Q: How does a small protein hold on to an extended stretch of chain, where the backbone needs hydrogen-bond partners and greasy side chains lie among charged ones? That is the problem at this site on the ATP-dependent Clp protease proteolytic subunit from Atlantibacter.

The target sequence is: MRKIAVSLITLLGLCSFGSYGQLIEMKTQRLTPLDVSTIKVVYSAPVTNSSIADLMKALDGITMNYPNTKQVSLYINSPGGDMDAGYAGYSAIKNFSLPVETVNLSQVASAATLLYCAAQNRRSMPDAFFLLHPAALPMNNVSGELKPNDIKTLSQSLSIGNNLFASIYKQCTKYDAAALDTILSSEANRKLLYFNEAQTQGLITQTATDMKPVDVAYYIN

The starting minibinder, 65 residues long, is: MYIIRFRGENKVYEYENYDEVRDAYLELRRRYLSGDDFDEDDYRLMLALKYALQSPDLQEVIIHN

This is the structural model for those sequences.
């Protein structure tokens, strides 16, 4: 049985992958804060209260520390997540006092589409994709029974999420109400959009696909 | 000079040049892959060093808590 104990210790040691909600700021030492002109924020995380709080901290930090910033680019790589957190992020980006562009770095899916759609100027890497699909609820601690009021409550929650998607997609895509109702009615009708279709549908608004050097970078993981 | 600041813990790491950053990163990465004396603080530092290597003109790295 000594071999089993050694194997268990080895596996536990190798499986220590911390998911760290970190906000990392990188800056050049050659510029004073007043001379900073261009800033990127790289959001590479699930949409959670923690990762959105880090986004809001980054945006606040830009206002407080870099008052002469001319451009903020928000690069997004996210599978989505919490819809309430996603809306808070949308609101923070939408109401930010500086011009913001959003860039799909690899994946912008589900609740992450709210962040992307908050900007008027929207770009994408050439092979990145978007996923537009219905709101979903995590399976919580259900004891194996669903009662009629539980079904009603779940349906109302899903309807709130889908109405939020519909409202925002109406503003940032060319999909009409009937198309959005179809997309948001079933996972089978989800839209997986690459560059050309995302551009055709008005989701992408700019054609440039490059990542330019910046004076300051924020990383949210 | 490269500077890595952990603001929440009030810790600062300084590296004279890119080669020192690379050597520190590679040693932490070796410990990570082998599971040899590696904790959460080591992981956070390893990631910060990786960011510094990928953007060598952004020589100050600040980790906000």
């Amino acid at each position: 049985m000594r071999k089993i104990a050694v194997s268990l210790i080895t596996l536990l040691g190798l499986c220590s992958f911390g998911s760290y909600g970190q906000l990392i700021e990188m800056k050049t030492q050659r510029l004073t804060p007043l001379d900073v002109s261009t800033i990127k924020v790289v959001y590479s995380a699930p949409v959670t209260n923690s990762s959105i709080a880090d986004l809001m901290k980054a945006l606040d930090g830009i206002t407080m520390n870099y008052p002469n910033t001319k451009q903020v680019s928000l690069y997004i790589n996210s599978p989505g997540g919490d819809m309430d957190a996603g809306y808070a992020g949308y609101s923070a980006i939408k109401n930010f006092s500086l011009p913001v562009e959003t860039v799909n770095l690899s994946q912008v899916a589900s609740a992450a589409t709210l962040l992307y759609c908050a900007a008027q100027n929207r770009r994408s890497m050439p092979d990145a994709f978007f996923l537009l699909h219905p709101a979903a609820l995590p399976m919580n601690n259900v004891s194996g029974e669903l009662k009629p009021n539980d079904i009603k409550t779940l349906s109302q929650s899903l309807s709130i999420g889908n109405n939020l998607f519909a409202s925002i997609y109406k503003q940032c895509t060319k999909y009409d109400a009937a198309a959005l109702d179809t997309i948001l009615s079933s996972e089978a009708n989800r839209k997986l959009l690459y560059f050309n279709e995302a551009q055709t549908q008005g989701l992408i608004t700019q054609t440039a696909t490059d990542m330019k050097p910046v004076d300051v970078a924020y990383y949210i993981n | 000079m490269y500077i890595i600041r952990f603001r929440g813990e009030n810790k600062v790491y300084e590296y004279e040049n890119y080669d020192e950053v690379r050597d520190a990163y590679l040693e932490l990465r070796r410990r990570y892959l082998s599971g040899d004396d590696f904790d959460e603080d080591d992981y956070r530092l390893m990631l910060a060093l990786k960011y510094a290597l990928q953007s060598p003109d952004l020589q100050e790295v600040i980790i906000h808590n």

A: The binder lays its third strand along the target's, pairing backbones with target E25 and K27, while its second helix and the following loop cover target I24 and M26. All the structures here are computational predictions, and the effects are calculated at their interfaces rather than measured.

Q: What does the swap H64F do, in the binder's tail?

A: H64 pairs its backbone with target L23, rests against that residue and hydrogen-bonds to target E25. Predicted binding is improved, and this mutant becomes the running best. F64 keeps the L23 contacts but gives up the E25 bond. The binder also shifts, bringing its M1, L47 and D57 to target Q29, Q22 and T28, respectively, so the benefit may come from the new seating.

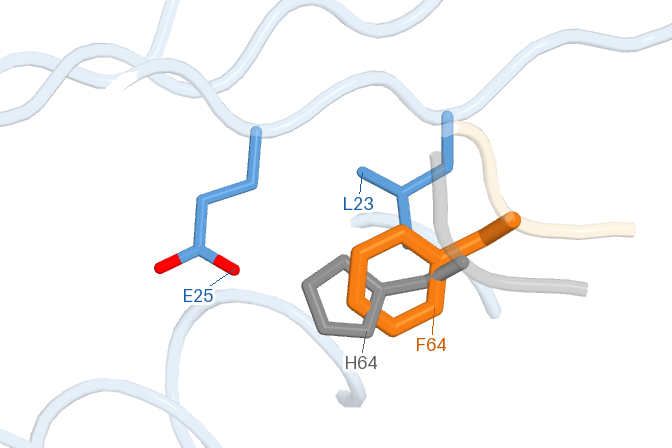
H64F beside target L23 and E25, with the old side chain gray, the new one orange and target residues blue. The close-ups each come from a single predicted structure, whose polar contacts are dashed; the discussion ignores those that don't recur across predictions.

Q: And R31T, in the first helix?

A: Binder R31 has no lasting contact with the target. Predicted binding is essentially unchanged, and the swap is not kept. Threonine finds no partner either, which probably explains why the lost charge matters so little.

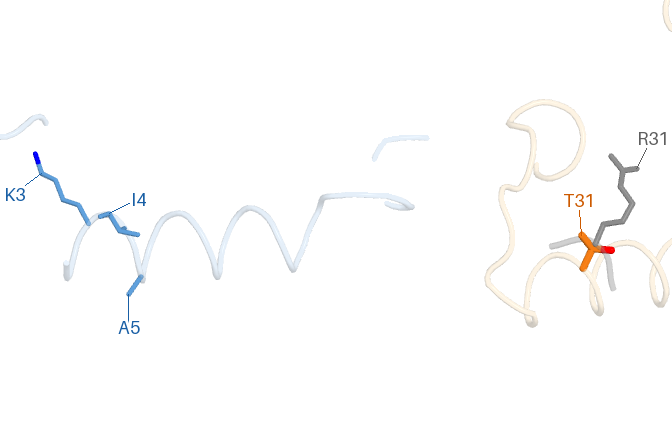
R31T, shown with target K3, I4 and A5.

Q: What about shortening an acid in the third strand, with E60D?

A: Binder E60 pairs backbones with target K27, forms a salt bridge to it, and lies against both K27 and Q29. Predicted affinity increases, so D60 joins F64 in the running best. Aspartate retains the backbone pairing and packing with K27, yet loses the salt bridge and the Q29 contact. The contacts alone do not explain this gain.

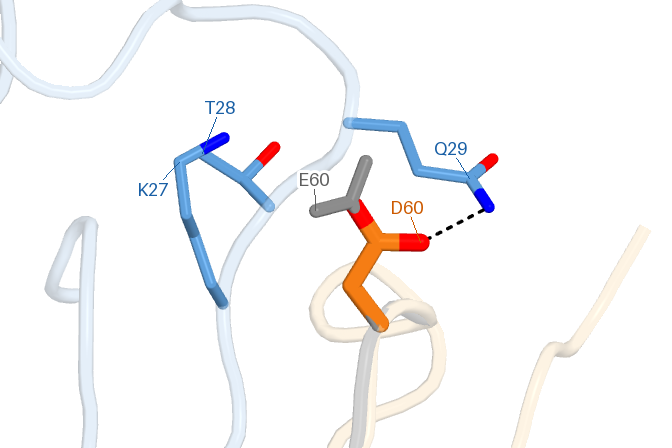
E60D beside target K27, T28 and Q29.

Q: How does D57Y fare, in the loop before that strand?

A: Binder D57 hydrogen-bonds to target T28 and makes a salt bridge with target R30. The result is a large predicted loss. Tyrosine only grazes target T28, P213 and V214, and binder L58 slips off T28. A bulky neutral ring apparently cannot stand in for a compact carboxylate that serves both polar partners.

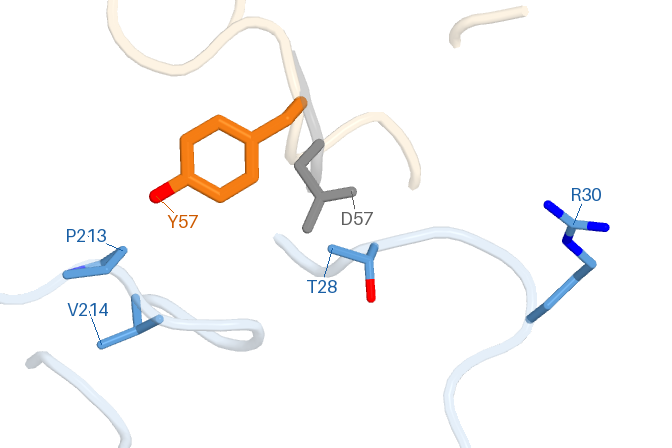
D57Y among target T28, R30, P213 and V214.

Q: What happens with Y51M, in the second helix?

A: Binder Y51 lies across target I24, M26 and Y219 and hydrogen-bonds to N221. This mutant is a far poorer predicted binder. Methionine still reaches M26 and Y219 but loses I24 and N221, and binder D57 loses its links to target T28 and R30. The position seems to need tyrosine's broad ring and polar tip.

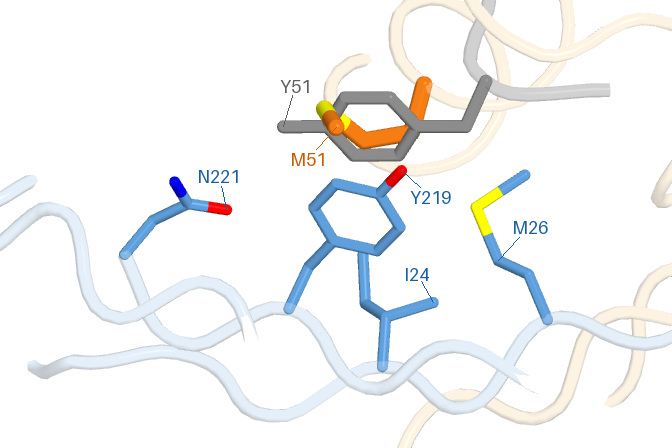
Y51M with target I24, M26, Y219 and N221.

Q: And V61R, back in the third strand?

A: Binder V61 sits against target M26. Predicted binding is sharply reduced. The model cannot place this mutant reliably, so its contacts are unknown. Plausibly, a long charged side chain fits badly where a small hydrophobic one meets methionine.

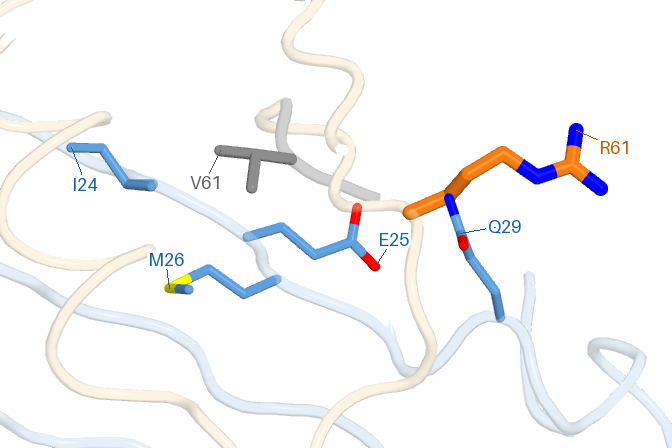
V61R, overlaid on the earlier design's pose, near target I24, E25, M26 and Q29.

Q: What does D60M do?

A: Binder D60 touches target K27 and pairs with its backbone. Predicted affinity decreases greatly. Methionine preserves those contacts and adds target Q29, but binder Q59 loses Q29, and binder D57 loses its bonds to target T28 and R30. A longer, uncharged residue may unsettle its neighbours.

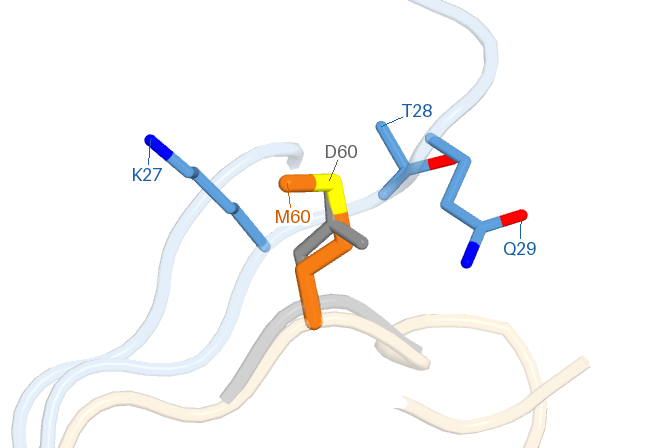
D60M beside target K27, T28 and Q29.

Q: And an aromatic residue there, D60Y?

A: It replaces the same aspartate against target K27, and the predicted loss is again large. Tyrosine holds K27 and reaches target Q29, while binder Q59 loses Q29 and binder D57 loses its hydrogen bond to target T28. As with methionine, extra contact here appears to come at the expense of nearby residues.

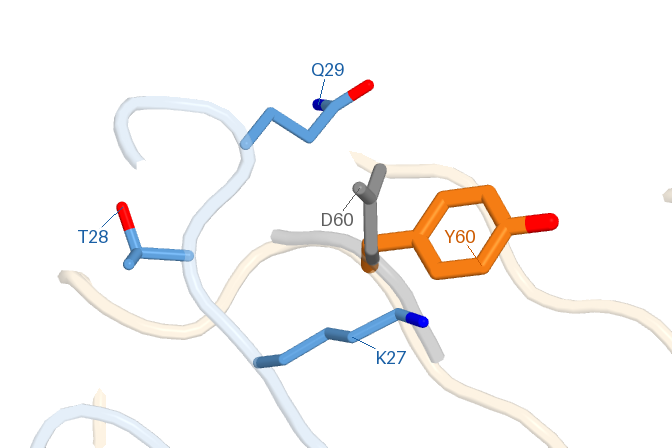
D60Y beside target K27, T28 and Q29.

Q: What about L58Q and F64R together?

A: Binder L58 nestles against target M26, K27 and T28 from the loop, and F64 holds target L23. The double mutant is much less likely to bind, by the model, and has no dependable placement. Both swaps put polar groups where hydrophobic ones were packed, a plausible cause, but their effects cannot be separated.

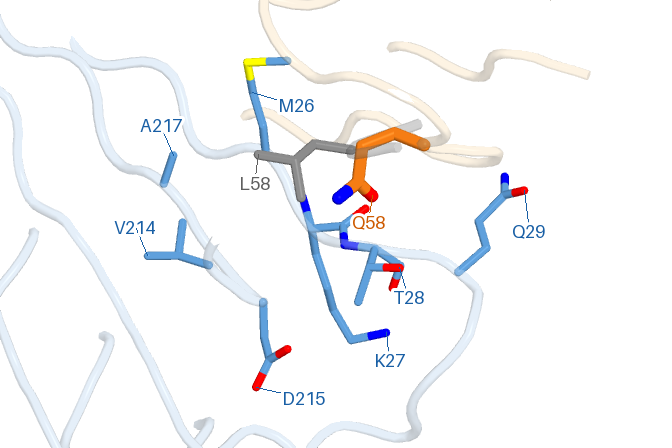
L58Q, overlaid on the earlier design's pose, with target M26, K27, T28 and nearby residues.

Q: How does reversing a charge, with D60K, turn out?

A: The aspartate being replaced lies against target K27. Predicted binding is greatly reduced, and no trustworthy arrangement emerges. Repulsion between the lysines could contribute. Taken together, the variants suggest that both shortness and negative charge suit position 60.

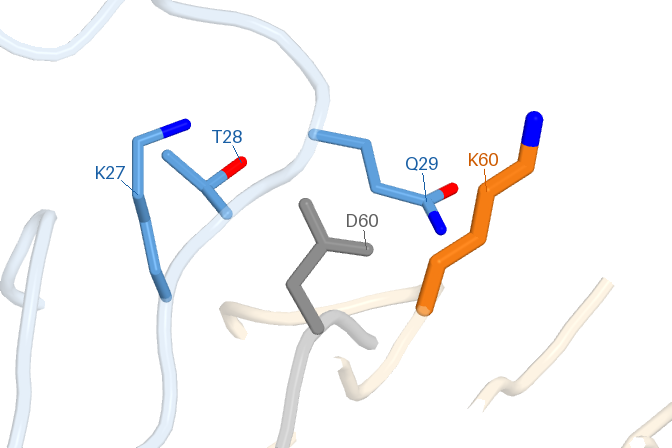
D60K, overlaid on the earlier design's pose, near target K27, T28 and Q29.

Q: What comes of S55E combined with F64H?

A: Binder S55, in the loop after the second helix, only brushes target M26 and Y219, while F64 rests on target L23. The pair gives a predicted gain and becomes the running best, with D60 retained. E55 settles against M26 and Y219, hydrogen-bonds to Y219 and forms a salt bridge with target K40. The restored H64 regains its bond to target E25, and binder L58 adds target A217.

Glutamate's reach and charge offer a likely explanation, especially as histidine ranks below phenylalanine in the starting background. Still, no mutant isolates S55E, so the credit belongs to the pair.

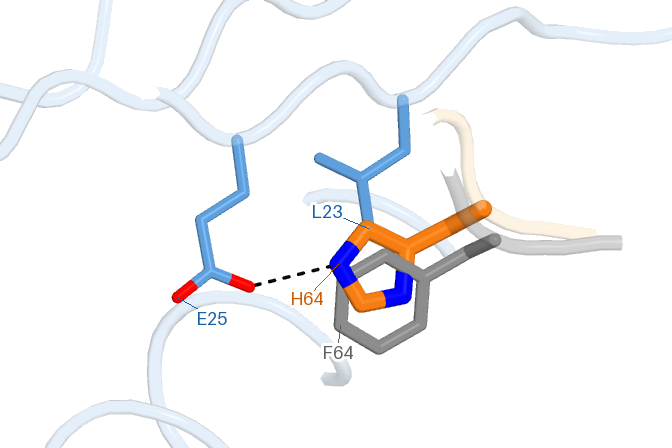
F64H beside target L23 and E25.

Q: And Q59I with D60E, both in the third strand?

A: Binder Q59 and D60 each bond to the backbone of target K27, with Q59 leaning on target Q29 and D60 on K27. Predicted affinity decreases steeply. The new residues keep those contacts, but hydrogen bonds vanish between binder M1 and target Q29 and between binder D57 and target T28. The result fits the earlier preference for aspartate, though isoleucine may share the blame.

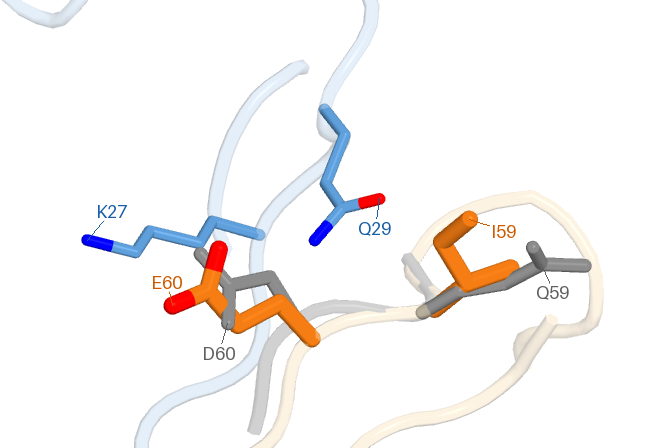
D60E and Q59I beside target K27 and Q29.

Q: What does Y13I do, in the second strand?

A: Binder Y13 makes no persistent contact with the target. Predicted binding stays about level, and the running best stands. Isoleucine is likewise out of contact, and the small packing changes elsewhere seem to have little net effect.

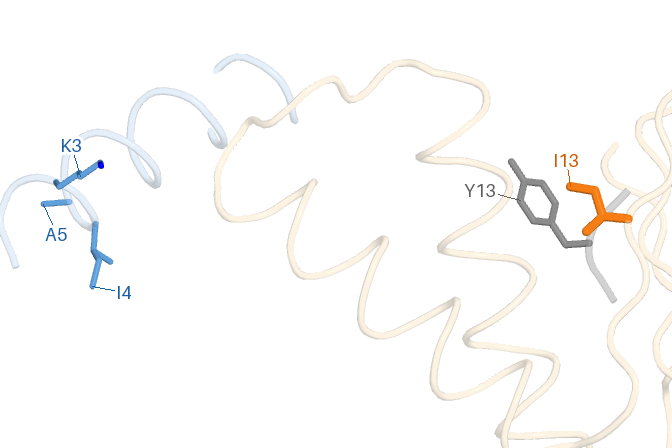
Y13I, shown with target K3, I4 and A5.

Q: How about E40L, in the second helix?

A: Binder E40 skims target F17, Y20 and Q22. There is no clear predicted gain or loss, so E40 stays. Leucine does pack against F17 and Y20, as suits a hydrophobic side chain near aromatic rings, but this patch may contribute little to the interface.

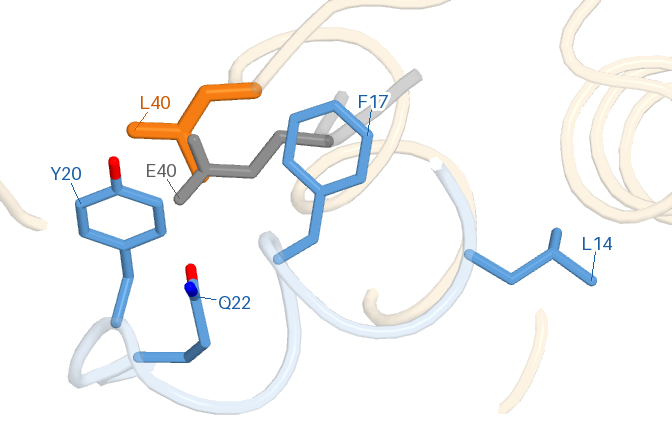
E40L with target L14, F17, Y20 and Q22.

Q: And E20F, in the first helix?

A: Binder E20 has no regular partner on the target. Predicted affinity is about the same, and the swap is left behind. Phenylalanine also meets nothing consistently, so its ring presumably has no target surface to bury.

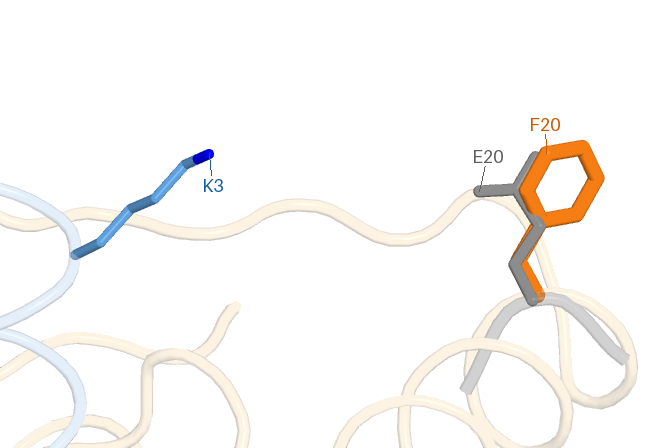
E20F, shown with target K3.

Q: What happens with D37G, in the loop between the helices?

A: Binder D37 does not steadily engage the target. The mutant is about as likely to bind, by the model, and is not adopted. The binder shifts position, perhaps because glycine loosens the loop, but residue 37 still has no stable contact.

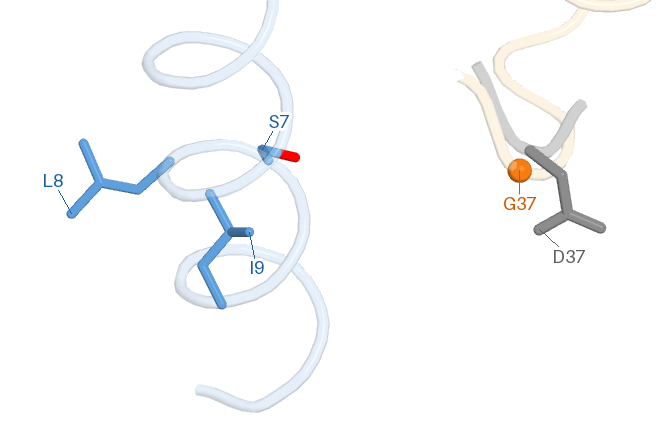
D37G, shown with target S7, L8 and I9.

Q: And D37L at the same place?

A: Replacing that unengaged aspartate again leaves predicted binding essentially unchanged, and D37 remains. Leucine gains no lasting contact either. With glycine and leucine both tolerated, the interface seems indifferent to this side chain.

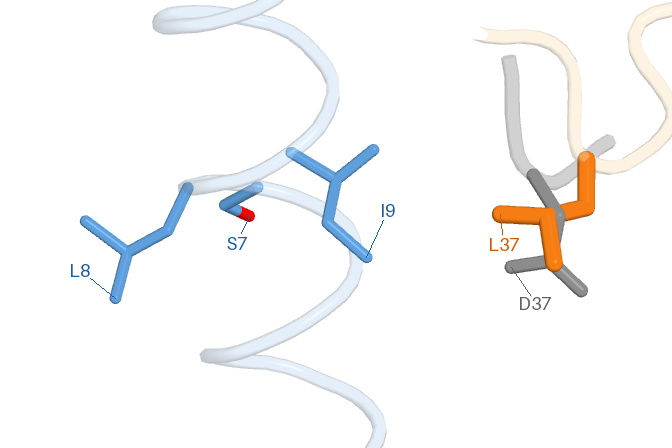
D37L, shown with target S7, L8 and I9.

Q: What about M1L together with E55M?

A: Binder M1, at the start of the chain, has a backbone hydrogen bond with target Q29, and E55 engages target M26, K40 and Y219. This mutant is a poorer predicted binder. L1 keeps the backbone bond, but M55 merely lies against K40, without the salt bridge or the M26 and Y219 contacts. Binder D57 also loses polar links to target T28 and R30. Removing the carboxylate is the likelier cause, although neither swap is seen alone.

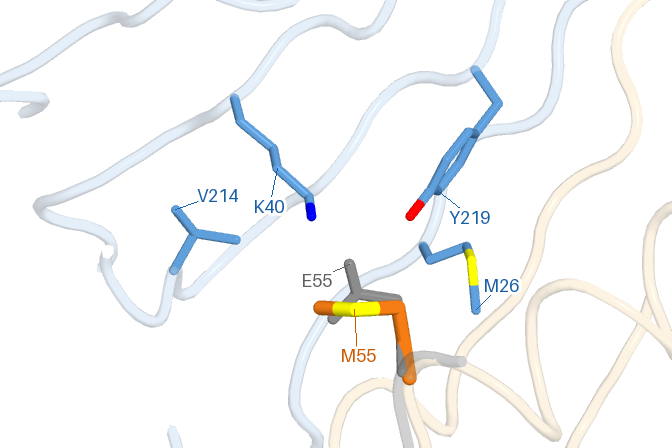
E55M among target M26, K40, V214 and Y219.

Q: Which design ranks highest overall?

A: The running best formed by S55E and F64H, which is a far better predicted binder than the start and has a confidently modelled interface. Because position 64 returns to histidine, it differs from the start only by S55E and E60D.

Its sequence is: MYIIRFRGENKVYEYENYDEVRDAYLELRRRYLSGDDFDEDDYRLMLALKYALQEPDLQDVIIHN

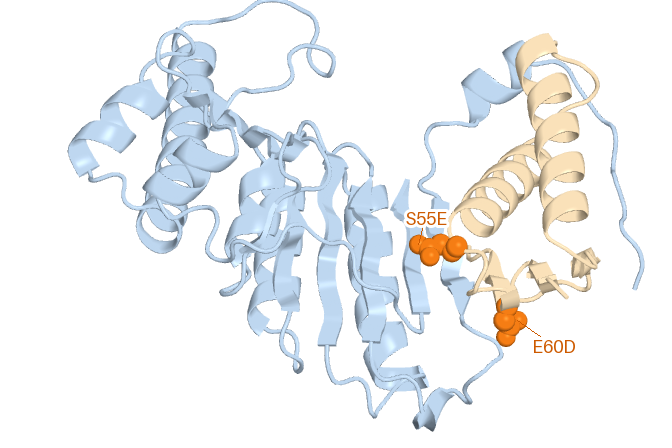
The whole final complex, with the target pale blue, the binder pale orange, and the S55E and E60D side chains as orange spheres.

Q: So what does this target want from a binder?

A: The predictions favor backbone pairing from binder positions 59, 60, 62 and 64 to target K27, E25 and L23, backed by a hydrophobic cluster of binder Y51, L58 and V61 around target M26. Tyrosine at 51 also supplies a hydrogen bond to target N221.

Around that cluster they favor well-placed acids: glutamate at 55 for target K40 and Y219, aspartate at 57 for target T28 and R30, and aspartate at 60 beside target K27. Position 64 accommodates a histidine or phenylalanine ring against target L23.

They argue against longer or positive side chains at 60, arginine at 61, methionine at 51 and tyrosine at 57. From paired swaps, and so less certainly, they also disfavor making 58 polar or removing the acid at 55. The swaps at binder positions 13, 20, 31, 37 and 40 make little predicted difference.